# A nanobody against a fibronectin type III domain

The target is a fibronectin type III domain-containing protein from Microbacteriaceae.

Target sequence: MGLTAETGGGSGEVLLRWTQNPEPDVVSYIVLRATTPGGSLTQIGTVSRLEVTQFQYVPFVDSQATVAYYRVRAVDSAGQEGPKSTEVCGAAPGFSC

Starting nanobody, numbered sequentially along the chain: QVQLVESGGGVVQTGDSLMLSCTVSGHTSSINFVGWFRQTPRKQREFVAAIYIRFSFTIYGNSVKGRFTVSRDNAKNMVYLRMNSLKPEDTAVYFCAVWNNWSYTGTLAEAVDYWGQGTQVTVSS

In silico complex, binder last:
């Protein structure tokens, strides 16, 4: 929830961040990417739930981006996938949304 | 190949501060995060703190509760862990570690690509 995308520090890099769901049964997050707004989504990774200080962001770095459109969805301990986040555009160094 | 060299461990008293250092060298192009884990006699490595190697984004484990700060010196390729208000529960071997992203594999430590040798921190009551 609260997904953001920032231009990363290296070529092809976009830093994604979101806040973890408050539900204790969320165990991981699926990171999704499209190449066009509203386009077909590809899973580009997963991120484990982090045992982190309250209100901190969970990070994920996409290293193969130019301009891309991202969503994240939570996965619970039973393997059920939650709703996708809103779409965010991210751009690697040298590109813009 | 990435090389990690830790320093700064030792024996301190409850309430003291201590700063650990990690020099990160080698081929870091596939590495996004540098951070710290710690291991107690229970044998489970616990996430402590991390920083995105190419930017100033930091993240902290629950157990440190605002007492620890991770930081980075761009010019020296060093990452620091400043530990304040130390407690006996902070006694552990502290490992510098690097990784690309966390994947879900059951423990956060399983995402780590390279580990340092570890440095002992002992907090006396």
């Amino acid at each position: 929830m609260g997904l953001t995308a920032e231009t990363g520090g290296g070529s092809g890099e976009v830093l994604l961040r979101w806040t973890q769901n408050p539900e204790p049964d969320v165990v991981s997050y699926i990171v999704l990417r499209a190449t066009t707004p509203g386009g077909s989504l590809t899973q580009i990774g997963t991120v484990s739930r982090l045992e982190v200080t309250q209100f901190q962001y969970v990070p994920f770095v996409d290293s193969q981006a130019t301009v891309a459109y991202y969503r994240v969805r939570a996965v619970d301990s039973a393997g059920q996938e939650g709703p996708k986040s809103t779409e965010v555009c991210g751009a690697a160094p040298g590109f813009s949304c | 190949q990435v090389q990690l060299v830790e320093s700064g461990g030792g024996v301190v008293q409850t309430g003291d501060s201590l700063m650990l250092s990690c020099t990160v060298s080698g081929h870091t192009s596939s590495i996004n995060f540098v951070g710290w884990f710690r291991q107690t006699p229970r044998k489970q490595r616990e996430f402590v703190a991390a920083i995105y190697i190419r930017f100033s984004f930091t993240i902290y484990g629950n157990s440190v509760k605002g007492r620890f700060t991770v930081s980075r010196d761009n010019a020296k390729n060093m990452v620091y862990l400043r530990m304040n208000s130390l407690k006996p529960e902070d006694t552990a071997v502290y490992f510098c570690a690097v990784w690309n992203n966390w994947s879900y594999t059951g423990t956060l430590a399983e995402a780590v690509d390279y580990w340092g040798q570890g440095t002992q921190v002992t907090v006396s009551s």

All structures and binding changes here are a computational model's predictions, not observations.

## CDR3 and the neighbouring loops

What happens when the nanobody takes F33N in CDR1 and Y104N in CDR3?

Predicted binding is reduced, and the starting design remains the running best. Its F33 rests against target P59 and V61, while its Y104 lies against target V27, S28 and S48. The mutant cannot be placed reliably. Two small polar amides may cover these surfaces less well than aromatic rings.

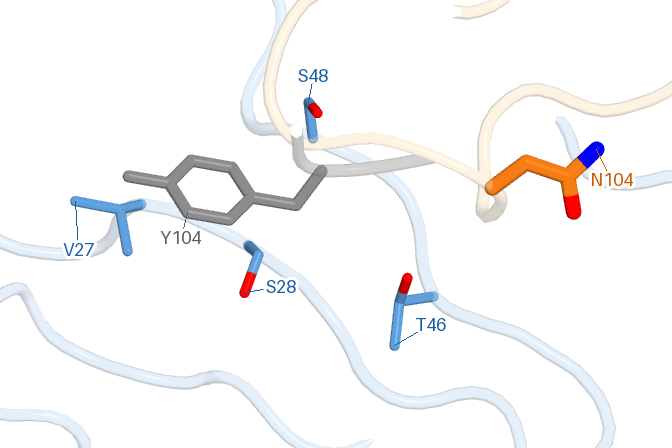
Y104N overlaid on the earlier pose near target V27, S28 and S48, with the old side chain gray, the new one orange and target residues blue. Here and below, any dashes link polar atoms that lie close in one sampled model; the text goes by what most predictions agree on, which may be fewer bonds.

How does Y104L fare alone?

The mutant is far less likely to bind, by the model, and is set aside. It has no dependable pose. Leucine keeps hydrophobic character but lacks tyrosine's flat ring and hydroxyl, which suggests that being nonpolar is not enough beside target S48.

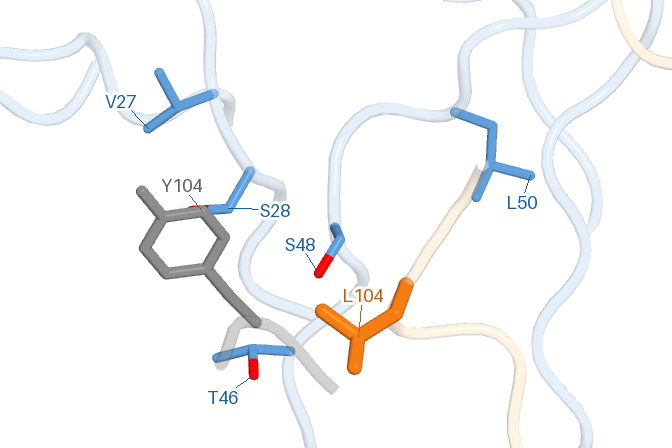
Y104L overlaid on the earlier pose near target V27, S28, S48 and L50.

What about N32Y, R54I, F57D and Y104F, spread over all three CDRs?

The modelled interface deteriorates sharply, and the starting design stays. R54I removes a salt bridge to target E13, F57D replaces a ring lying against target R17, Y57 and P59 with a charge, and N32Y adds bulk beside target V61. With the pose uncertain, the loss cannot be assigned to any one of the four mutations.

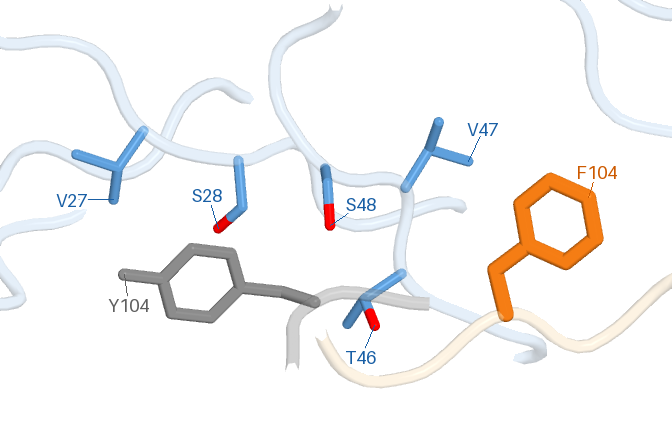
Y104F overlaid on the earlier pose near target V27, S28, V47 and S48.

## CDR2 and the target's glycine loop

What does F55L do in CDR2?

Predicted binding is greatly improved, and this mutant becomes the running best. The phenylalanine only grazes target E6 and T7, whereas leucine settles against target G8 and G9. Glycines leave their backbone exposed, and the smaller side chain probably fits it more closely. Elsewhere, binder S103 and Y104 gain hydrogen bonds to target T46 and the R49 backbone, while binder L108 loosens from target L50.

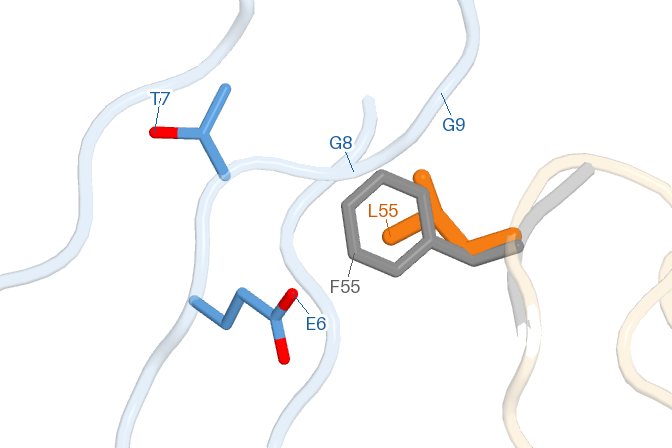
F55L beside target E6, T7, G8 and G9.

How do F33S, Y52H, I59F and Y104T work together?

This mutant is much less likely to bind, by the model, and is dropped. In the running best, binder Y52 hydrogen-bonds to target E13 and the G9 backbone, and binder I59 touches target T53 and P59. Shortening positions 33, 52 and 104 while enlarging 59 could spoil the fit in several places, but no reliable pose shows where.

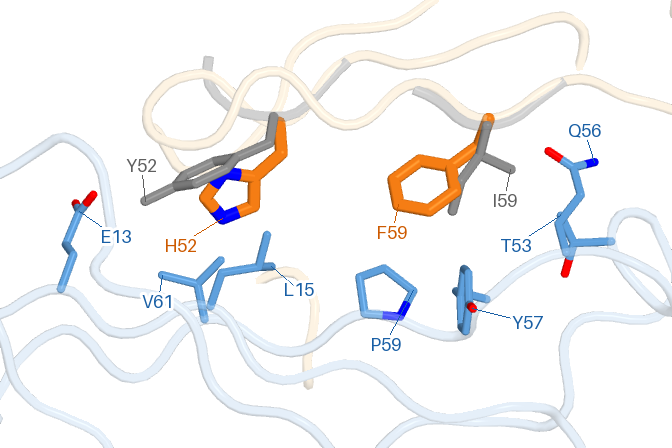
Y52H and I59F overlaid on the earlier pose near target E13, L15, T53, P59 and V61.

What is the effect of Y52F by itself?

Predicted binding falls steeply, so Y52 stays. The mutant's placement is uncertain, yet the chemical change is only the loss of a hydroxyl. Phenylalanine could still cover target L15 and V61, but its side chain cannot hydrogen-bond to target E13 or G9. Those bonds are probably an anchor of the interface.

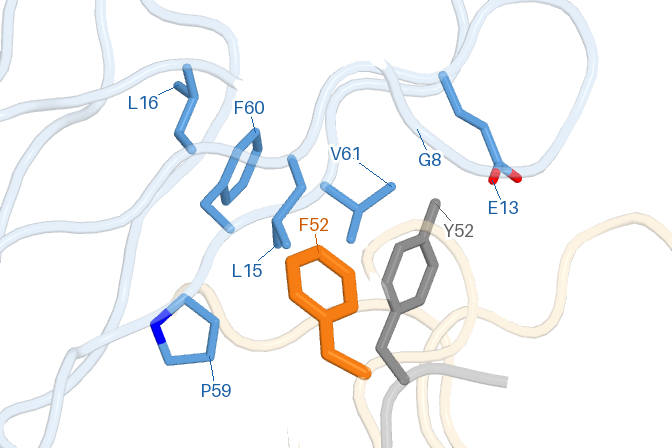
Y52F overlaid on the earlier pose near target E13, L15 and V61.

What follows from combining Y52E, L55F, S103R and Y104D?

The modelled interface deteriorates badly, leaving the running best unchanged. Y52E would put a negative charge near target E13, and L55F reverses the earlier gain. In CDR3, charged residues replace the serine that bonds to target T46 and the ring beside target S48 and L50. Any of these could contribute, and the model finds no convincing pose.

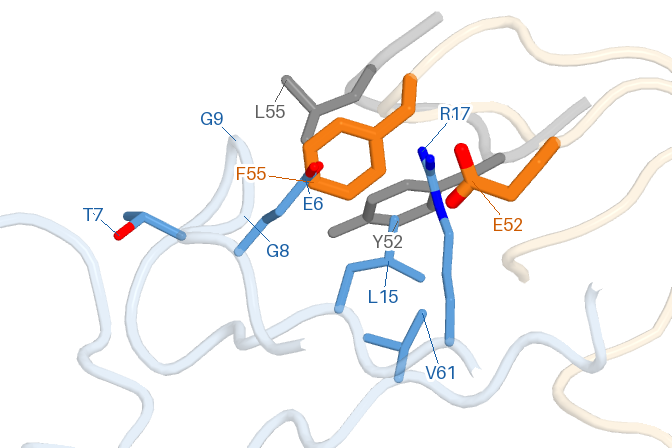
L55F and Y52E with target G8, G9, L15, R17 and V61.

How does position 55 respond to L55R?

Predicted binding is greatly reduced, and leucine is kept. Arginine trades leucine's close fit against target G8 and G9 for hydrogen bonds to the target's T7 and G8 backbone. Some contacts form elsewhere, but binder N32 leaves target V61, binder F57 leaves target L15, and binder W102 loses its backbone bond with target S48. The new bonds apparently do not repay the cost of accommodating a long, charged side chain.

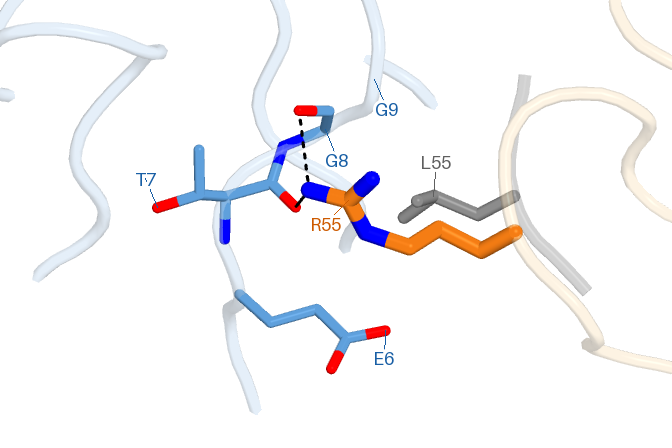
L55R beside target E6, T7, G8 and G9.

## Around target V61 and T46

What do N101R and L108V do as a pair in CDR3?

The mutant is far less likely to bind, by the model, and is not kept. Binder N101 touches target F60 and hydrogen-bonds to the V61 backbone, an arrangement the longer arginine may not reproduce. Binder L108 only brushes target L50 and V52. Without a trustworthy pose, the contacts cannot explain so large a drop.

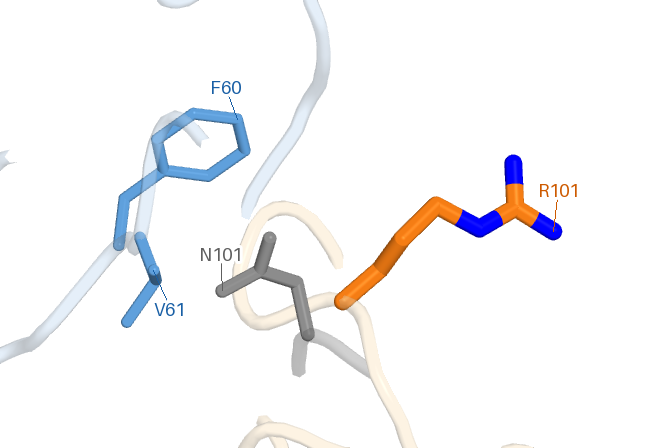
N101R overlaid on the earlier pose near target F60 and V61.

What if N32G accompanies L55F?

Predicted binding drops sharply, and the running best stands. Glycine removes the side chain that meets target V61 and may make CDR1 more flexible. Phenylalanine has already fared less well than leucine at position 55, so the separate cost of N32G is unknown. The mutant's pose is unresolved.

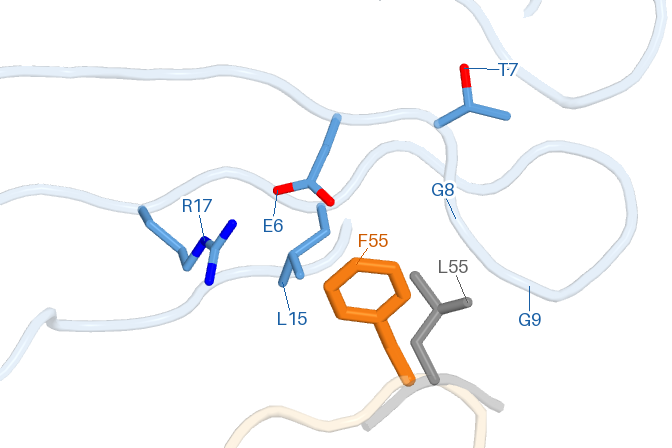
L55F with target E6, T7, G8, G9, L15 and R17.

Where do T58H in CDR2 and S103I in CDR3 lead?

The modelled interface deteriorates, and neither mutation is carried forward. Histidine just reaches target Q56, where threonine had no lasting contact. Isoleucine cannot make serine's side-chain hydrogen bond to target T46, though its backbone bonds to target S48. Binder Y104 shifts toward target V27 and S28 and loses its bond to the R49 backbone. The added nonpolar contact may not compensate for the lost bonds.

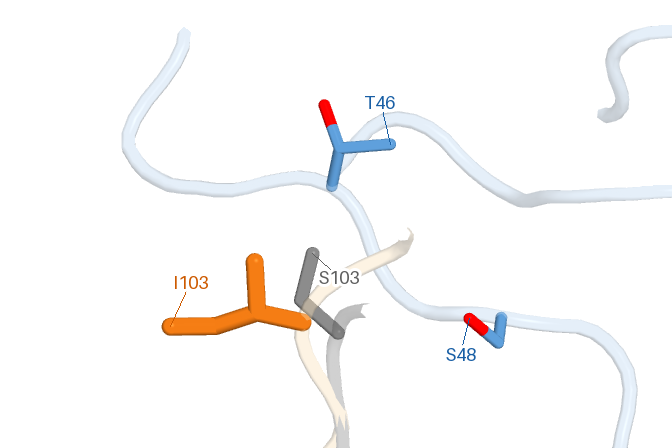
S103I beside target T46 and S48.

How does the nanobody respond to T28I, N32I, N101R and T107S?

Predicted binding is improved, making this the running best. Binder I32 keeps the contact with target V61, now pairing two hydrophobic side chains. Positions 28 and 107 make no steady contact before or after, and R101 gives up asparagine's contacts with target F60 and V61. Binder W102 moves from target S48 and L50 to V47 and the P59 backbone. No mutation can be credited alone, but N101R is evidently tolerated in this company.

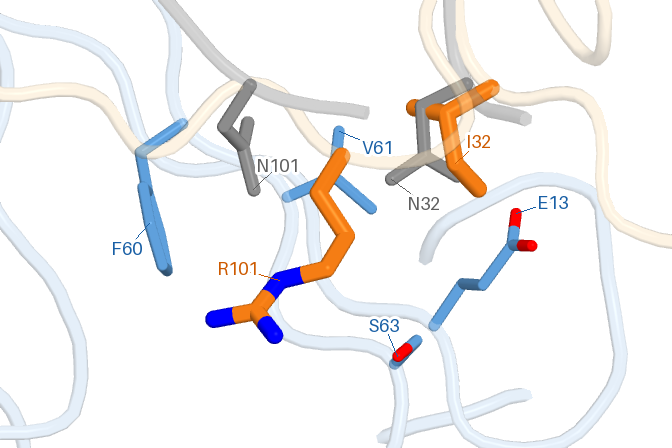
N32I and N101R with target E13, F60, V61 and S63.

## CDR2 and CDR3 along the target's strands

What comes of F57Y with Y104N?

The mutant is less likely to bind, by the model, and is discarded. The new tyrosine at binder position 57 hydrogen-bonds to the backbone of target Y57 but loses contact with target L15. Binder N104 hydrogen-bonds to target T46 and S48, yet no longer covers V47 and S48 as the ring did. Both mutations swap surface contact for polar bonds, which seems a poor exchange here.

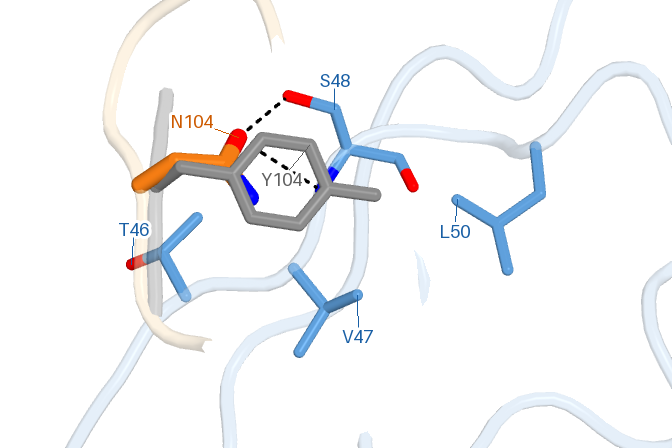
Y104N beside target T46, V47, S48 and L50.

What changes with S56G in CDR2 and L108V in CDR3?

The modelled interface improves, and both mutations enter the running best. Valine sits against target L50, which leucine only skimmed, although binder W102 loses touch with target V47. Position 56 has no steady target contact either way, so glycine might act through loop shape. Their shares cannot be separated. L108V and N101R, which fared poorly together earlier, now coexist, so the surrounding sequence appears to matter.

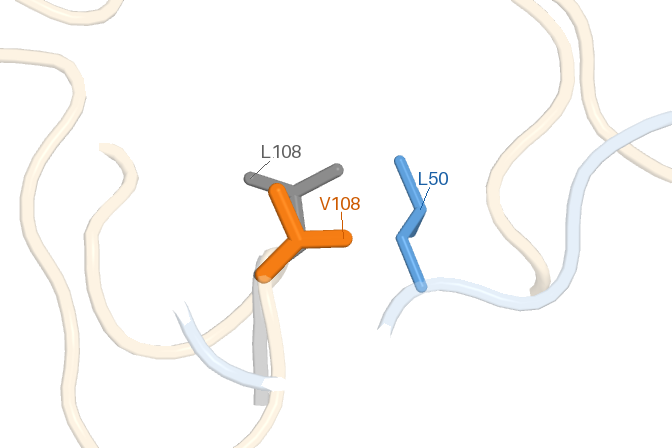
L108V beside target L50.

How do Y52A and Y104L fare on this background?

Predicted binding is reduced by a wide margin, and both tyrosines stay. Alanine removes the ring against target L15 and V61 along with the hydrogen bonds to target E13 and G9. Leucine replaces the ring over target V47 and S48. No reliable pose emerges, in keeping with the earlier single mutants at both positions.

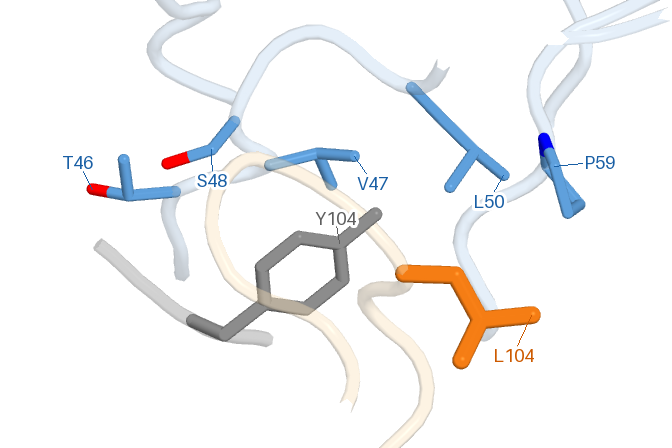
Y104L overlaid on the earlier pose near target T46, V47, S48 and L50.

What is the result of I32N, R54Y, F57H and Y104S?

The modelled interface deteriorates severely, so the running best is retained. R54Y forfeits the salt bridge to target E13. The other mutations put more polar side chains against target V61, P59 and V47, respectively. These are plausible costs, but the uncertain pose leaves them untested individually.

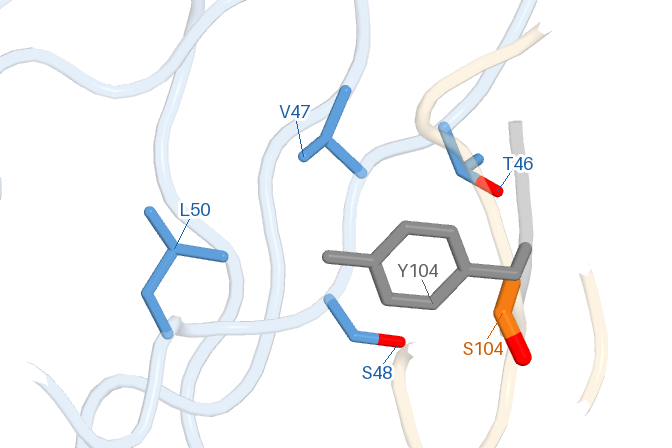
Y104S beside target T46, V47, S48 and L50.

What about the adjacent mutations S103L and Y104N?

This mutant is much less likely to bind, by the model, and is left behind. Binder S103 hydrogen-bonds to the backbone of target T46, and the backbone of binder Y104 pairs with target T46 and S48. Y104N alongside F57Y kept a defined pose, whereas this mutant does not, hinting that leucine crowds the approach to the strand.

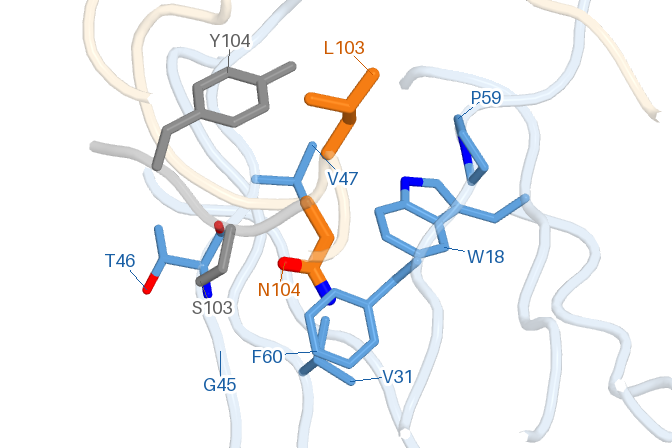
Y104N and S103L overlaid on the earlier pose near target G45, T46, V47 and P59.

What happens with T58A and Y104F?

Predicted binding is improved, and the mutant becomes the running best. Binder F104 keeps the backbone pairing with target T46 and S48 and the contact with V47 and S48, and also reaches target L50. Position 58 only grazes target Q56 before and after, while binder R54 gains contact with target G10. The hydroxyl at 104 thus seems dispensable, though the gain belongs to the pair.

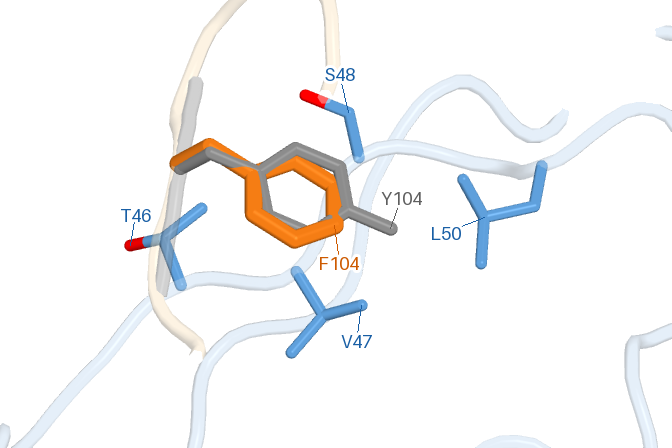
Y104F beside target T46, V47, S48 and L50.

## The whole interface

This mutant is the best overall, with a confidently modelled interface and far better predicted binding than the start. It carries T28I, N32I, F55L, S56G, T58A, N101R, Y104F, T107S and L108V.

Final sequence: QVQLVESGGGVVQTGDSLMLSCTVSGHISSIIFVGWFRQTPRKQREFVAAIYIRLGFAIYGNSVKGRFTVSRDNAKNMVYLRMNSLKPEDTAVYFCAVWNRWSFTGSVAEAVDYWGQGTQVTVSS

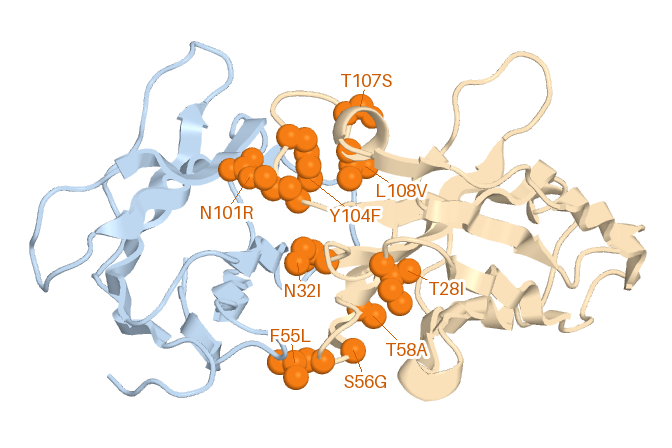
The final complex, with the target pale blue, the binder pale orange and side chains that differ from the start as orange spheres.

At the target's glycine loop and E13, the predictions favor tyrosine at binder position 52 and leucine at 55, the preferences best supported by single mutations. The tyrosine supplies hydrogen bonds, and the leucine a compact nonpolar surface. Binder R54 adds a salt bridge to target E13, though it is only ever replaced alongside other residues.

Over target P59 and V61, the favored design places the hydrophobic side chains of binder I32, F33, F57, I59 and W102. Along target T46 to L50, it uses a small polar S103, an aromatic ring at 104 with its backbone paired to the strand, and V108 against target L50. Framework residues Y60 and N62 add hydrogen bonds to target Q56, E51 and T53.

The predictions argue against removing the hydroxyl at binder position 52, placing phenylalanine or arginine at 55, or putting leucine at 104. With less certainty, since the evidence comes from combined mutations, they also disfavor bulky residues at 103 and trading the rings at 33, 57 and 104 for smaller polar side chains.